# Recognition of a Pentatricopeptide Repeat Protein by a Two-Helix Minibinder

The target is a pentatricopeptide repeat-containing protein from the orchid Dendrobium, possibly a single domain of it.

Target sequence: MKLSGVPFTVSSFNILIKALCSSGVIEAAFHIFHRMPGRGCPPDACTYSTLIDGLCPHGRVDDACKLFDEMPQQGLSPTVITFTSLMHGLCRSGQFEHALKVFDEMSKKGVKPNVVTYSSLIDGLCKGGRPFAAEF

The site lies near the target's N-terminus. A loop bearing P7 and F8 adjoins a hydrophobic helical surface that includes F13, L16, L20 and I32, bordered by polar E27, H31, R35 and R39. The binder is a 66-residue chain with two helices.

Starting binder: SSEEEEEELFRFLLKQLAKKIKKNFKQLKKEAKGDESEEEIDEKLDEILDKELDKFDKKYKRLVKQ

In silico complex, binder last:
Amino acid sequence: MKLSGVPFTVSSFNILIKALCSSGVIEAAFHIFHRMPGRGCPPDACTYSTLIDGLCPHGRVDDACKLFDEMPQQGLSPTVITFTSLMHGLCRSGQFEHALKVFDEMSKKGVKPNVVTYSSLIDGLCKGGRPFAAEF
Amino acid sequence: SSEEEEEELFRFLLKQLAKKIKKNFKQLKKEAKGDESEEEIDEKLDEILDKELDKFDKKYKRLVKQ
């Protein structure tokens, strides 16, 4: 990577957001996110996926859903990573019907699930307290 | 030095920035009074963030000039 004299790019902010989420300072990560456009670095699909993935382990899955719904309004398309992260977070929070709806949307939009998608969904349903679903 | 060493240094500097932001956010929330609105607290957090980002930008520009 070339040192260009401009330290903040979308990639730099994504790294900072990930570090803030991992350290438990979710509010700081949101403040970074909201200030990205003013620094000439509008959030991209990776930024959204990073936040969604960071929010879910901290019980903020409803905020992750809001970000997911915002992506099309910003001209961004959710990716296999975006869908997988959200579904995993929904499963771990016990929102299994919602996770299945997101999986259905993934298929309808032509985003092909991968092995991580399926593994995350199955693991979440079995481990996340839906024994009736696991029995099926 | 190689581009890999520069990238490692930059990632290290970003992680140090994250720690500084965390420290300042926690301090502000500890000092916040119960009569302050959420909007007032959010404005103070944004000010802290802008200060830290600007300080990092100046530090980085100095390092690049070397």

All structures and binding outcomes here are computer predictions, not measurements. Every swap is made in the binder, and each mutant is compared with its parent, the best design up to that point.

## 1. L17W and A18S

Both positions lie in helix 1, where L17 rests against target F8 and L16, and A18 against target L20. With these swaps, predicted binding goes down sharply. The mutant cannot be placed reliably on the target. Tryptophan may crowd the interface, or serine may suit a hydrophobic neighbour poorly, but their effects cannot be separated.

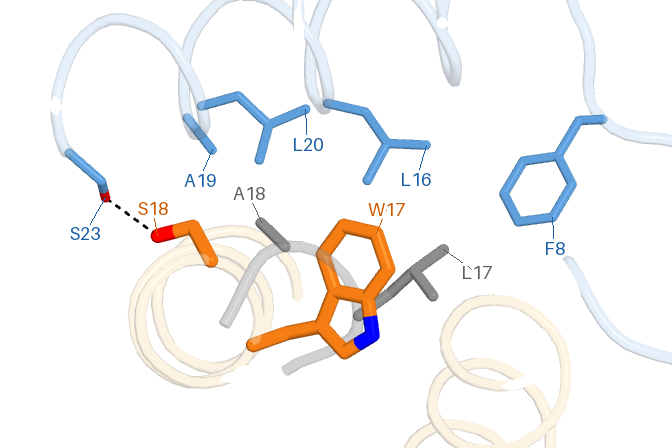
A18S and L17W near target F8, L16, A19, L20 and S23, with old side chains gray, new ones orange and target residues blue. In every panel, a dashed line is a polar contact in that particular model; the discussion ignores those that don't recur across predictions.

## 2. F56W

F56, in helix 2, lies against target P7 and F8. The computed call for F56W is a large loss. No dependable bound arrangement emerges. Since both side chains are aromatic, the likely difficulty is fitting the larger indole ring against this loop.

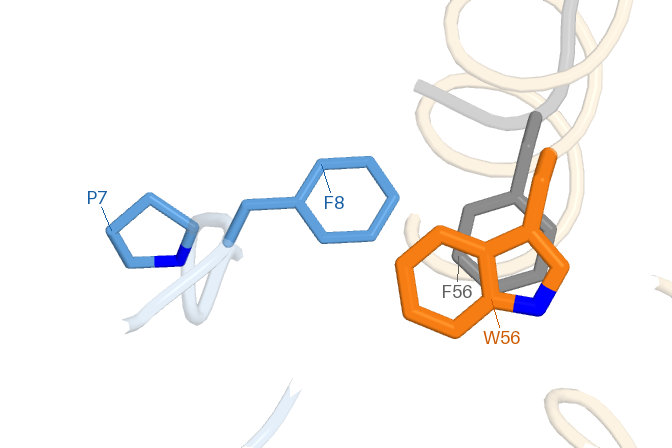
F56W beside target P7 and F8.

## 3. E7D and F25W

In helix 1, E7 has no lasting contact with the target, while F25 meets target V25, A28 and H31. What follows from the swaps is a predicted impairment. D7 also makes no lasting contact, W25 retains only target V25, and binder F56 loses target P7. Tryptophan may fit this surface less well, although the shorter acid at position 7 could contribute.

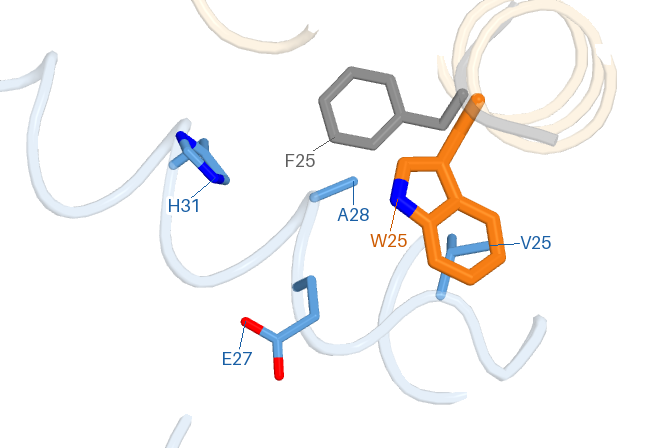
F25W with target V25, E27, A28 and H31.

## 4. R11T

R11, in helix 1, only grazes target I15. R11T is expected to raise affinity for the target. Threonine grazes I15 too, while binder A18 gains contact with target A19. Removing a long, charged side chain may let the helix settle closer, but the contacts offer little explanation. This mutant becomes the parent.

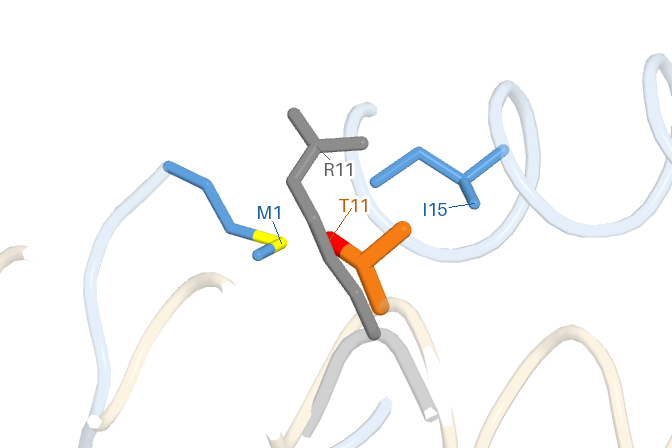
R11T near target M1 and I15.

## 5. L17I and L53A

L17 touches target F8 and L16, and L53, in helix 2, nestles among target F8, F13, I32 and R39. This variant is predicted to be a much weaker binder than its parent. I17 keeps only L16, A53 keeps only F8, and the binder shifts. Some contacts form elsewhere, but the salt bridges from binder D50 to target R35 and binder D54 to target R39 break. Lost hydrophobic filling plausibly unseats the helices, with either swap potentially responsible.

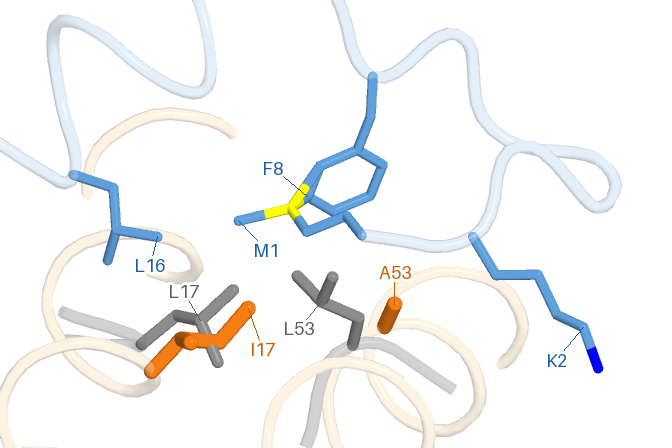
L53A and L17I near target M1, K2, F8 and L16, with the old binder laid onto the new pose.

## 6. E7I and I21L

E7 makes no persistent target contact, whereas I21, also in helix 1, sits against target L16 and L20. With both swaps, modelled binding falls steeply. The complex has no well-defined geometry. Leucine branches farther from the backbone than isoleucine and may fit differently, though E7I cannot be excluded as the cause.

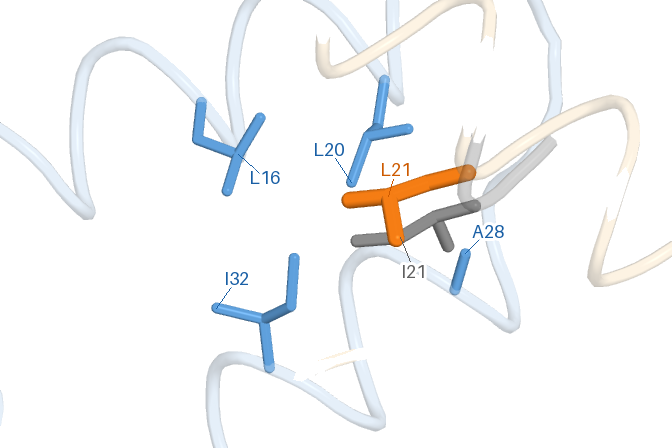
I21L among target L16, L20, A28 and I32.

## 7. V64F

V64, near the end of helix 2, brushes target S4 and G5. The predicted call for V64F is essentially no change. The phenylalanine finds no stable contact, so its extra hydrophobic surface probably goes unused. The parent retains valine.

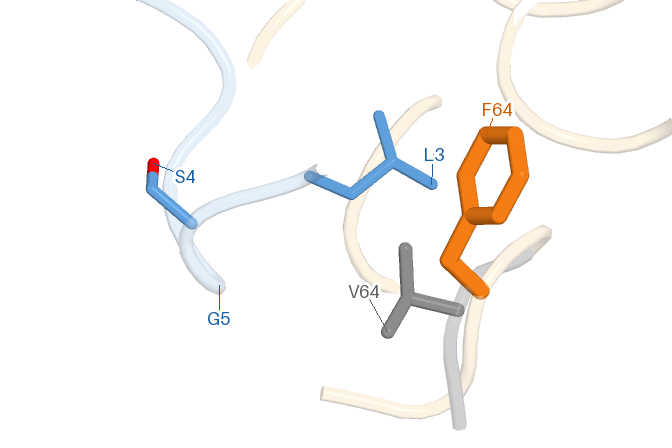
V64F near target L3, S4 and G5.

## 8. E7Q and D50A

E7 has no settled partner on the target, while D50, in helix 2, forms salt bridges with target R35 and R39. The computed consequence of these swaps is severe impairment. Q7 remains unengaged and A50 merely skims R35. Binder D46 picks up a salt bridge to R35 and binder L14 reaches target F8, but binder F25 and L49 lose target H31 and I32, respectively. Removing a polar partner for the arginines is a plausible cause, though E7Q accompanies it.

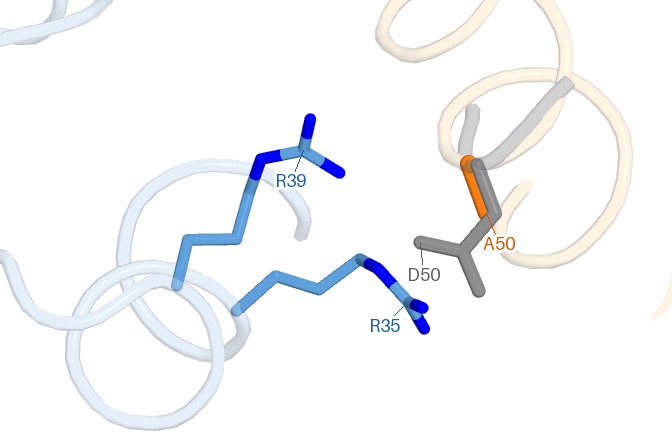
D50A opposite target R35 and R39.

## 9. F10L and L49I

F10, in helix 1, touches target P7 and S12, and L49, in helix 2, touches target H31 and I32. The pair is expected to increase affinity. L10 keeps only P7, I49 keeps both partners, and binder F25 gains target E27. The altered shapes may seat the helices better, but the contacts do not show which swap matters. Both pass into the new parent.

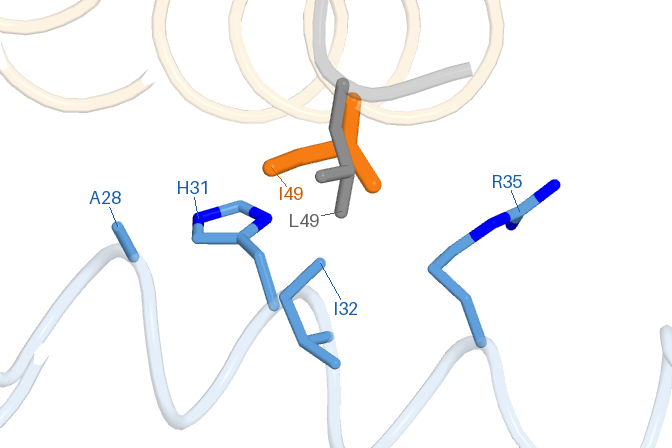
L49I with target A28, H31, I32 and R35.

## 10. L53S

L53 fills the space among target F8, F13, I32 and R39. The L53S mutant is modelled as a far weaker binder. It has no credible docked position. A small, polar serine presumably leaves this largely hydrophobic hollow empty, consistent with the earlier loss in the mutant containing L53A.

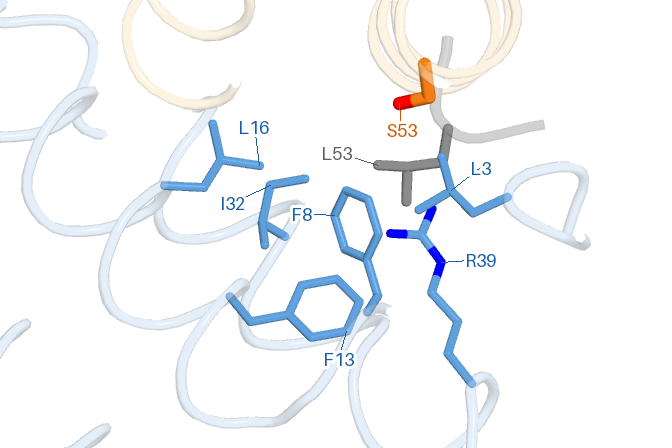
L53S among target L3, F8, F13, L16, I32 and R39.

## 11. A18L and K61M

A18 lies against target A19 and L20, while K61, in helix 2, makes only slight contact with target G5. With these swaps, predicted binding drops greatly. The binder's placement becomes uncertain. Leucine may need more room than position 18 offers, although K61M could also play a part.

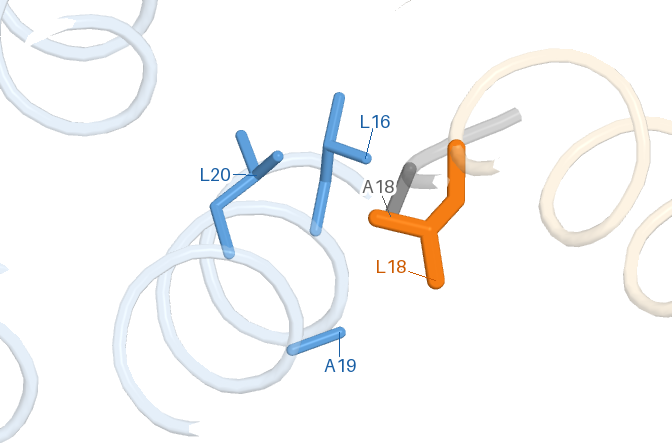
A18L facing target L16, A19 and L20.

## 12. L10I and D54E

L10 contacts target P7, and D54, in helix 2, forms a salt bridge with target R39. The computed call for the pair is a loss. I10 still reaches P7, but E54 holds no steady contact. Glutamate preserves the charge, yet its extra length may misplace it for R39. The branching of isoleucine may matter as well.

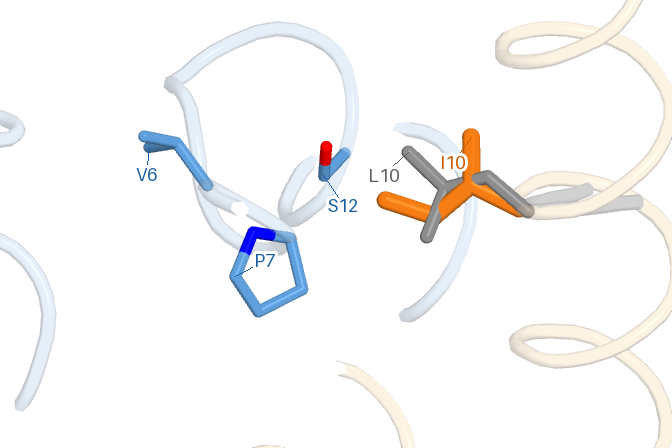
L10I near target V6, P7 and S12.

## 13. D50H

D50 pairs its negative charge with target R35 and R39. Changing it to histidine has no net effect on predicted binding. H50 lies against R35 and hydrogen bonds to it, while binder D46 gains a salt bridge to R35 and packing against target H31. Binder I49 gains target A28, and binder L17 loses target F8. These exchanges appear to balance, suggesting that a polar partner for R35 can stand in for the charge. The parent keeps aspartate.

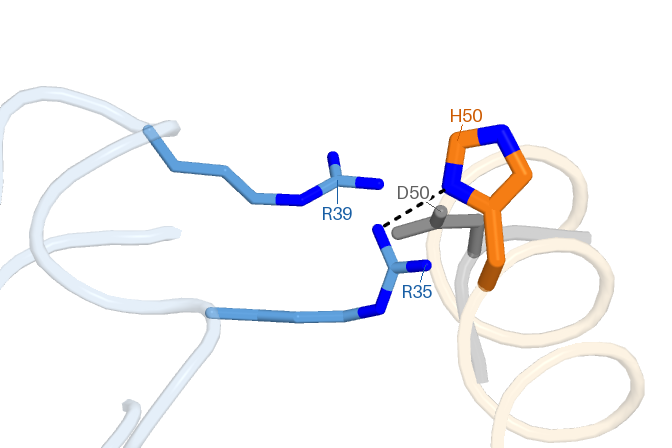
D50H opposite target R35 and R39.

## 14. L45Q and V64F

In helix 2, L45 leans on target H31 and V64 now rests against target G5. Together the swaps are expected to strengthen affinity. Q45 keeps the packing and adds hydrogen bonds to target E27 and H31, while F64 stays against G5. Binder F25 gains target V25, and binder K61 gains target P7.

An amide can both donate and accept hydrogen bonds, which suits this polar edge. The earlier neutral result for V64F points toward glutamine as the source of the gain, but that was in a different parent, and L45Q is untested alone. Both swaps are carried forward.

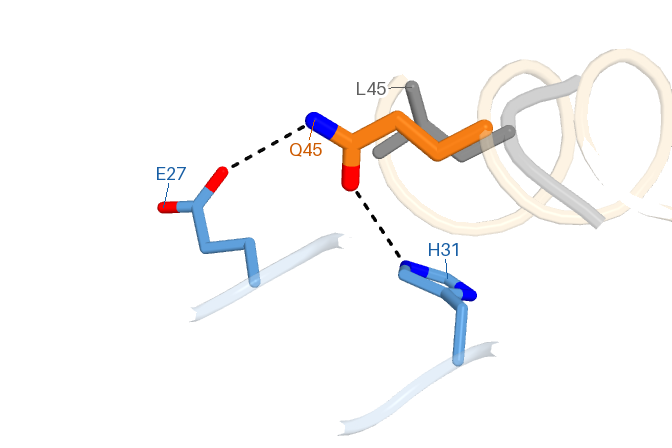
L45Q with target E27 and H31.

## 15. K61R

K61 now lies against target P7. The K61R variant is predicted to bind about as well as its parent. Arginine keeps the same contact, probably because both residues offer the proline a long, flexible side chain. Lysine stays in the parent.

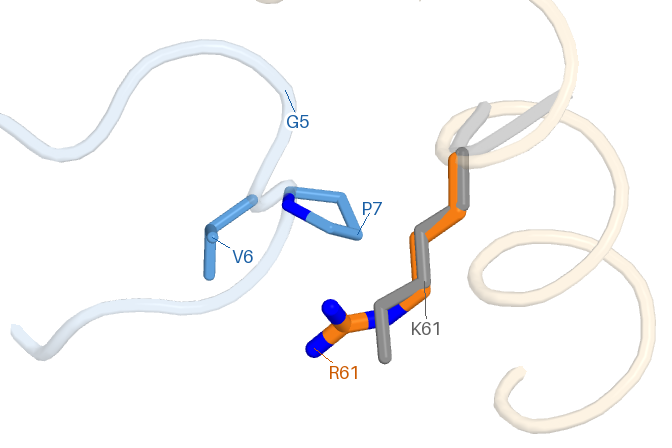
K61R beside target G5, V6 and P7.

## 16. A18F

The methyl group of A18 meets target A19 and L20. With phenylalanine in its place, computed binding goes down drastically. No convincing complex forms. The ring probably cannot fit where the helices approach closely, which would also account for the mutant containing A18L. Small size may not suffice, since the mutant containing A18S also fares poorly, albeit alongside L17W.

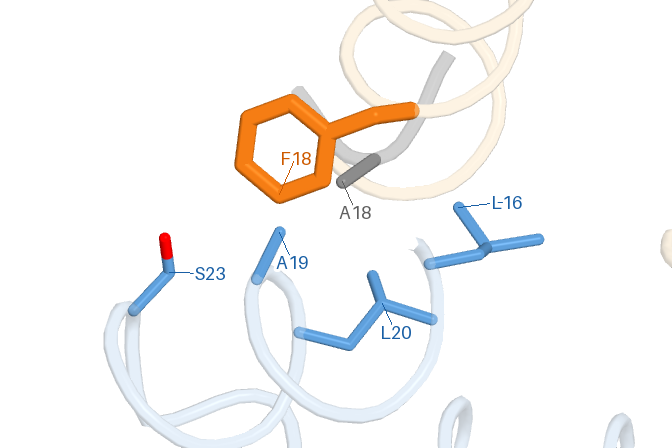
A18F facing target L16, A19, L20 and S23.

## What this target asks of a binder

The best design is mutant 14, carrying F10L, R11T, L45Q, L49I and V64F. It is predicted to bind far better than the starting design, with a confidently modelled interface.

Final binder: SSEEEEEELLTFLLKQLAKKIKKNFKQLKKEAKGDESEEEIDEKQDEIIDKELDKFDKKYKRLFKQ

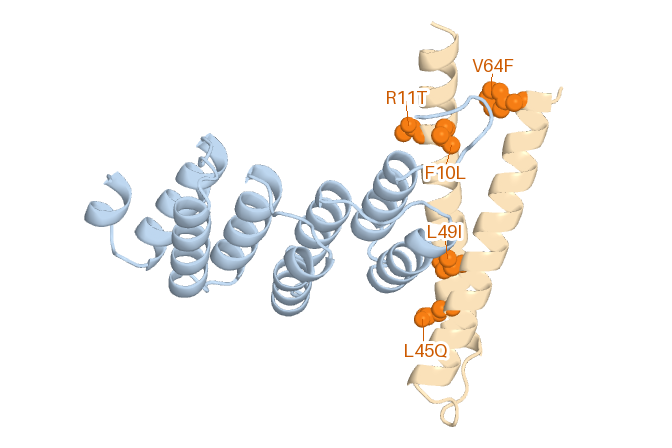
The final complex, with the target pale blue, the binder pale orange and side chains that differ from the start shown as orange spheres.

The predictions favor a closely fitted hydrophobic core. Single swaps support leucine at binder position 53 among target F8, F13 and I32, phenylalanine at 56 against target P7 and F8, and alanine at 18 against target A19 and L20. Binder L17, I21 and F25 extend this surface, though evidence for keeping them comes only from paired swaps, as does the preference for L10 and I49.

Around the core, the predictions favor polar partners: glutamine at binder position 45 for target E27 and H31, aspartate or histidine at 50 for target R35, and probably aspartate at 54 for target R39. Threonine is preferred to arginine at binder position 11, while 61 tolerates lysine or arginine and 64 tolerates valine or phenylalanine.

The changes to avoid, by these predictions, are added bulk at binder positions 18 and 56, a small side chain at 53 and, less certainly, tryptophan at 17 or 25 and alanine at 50.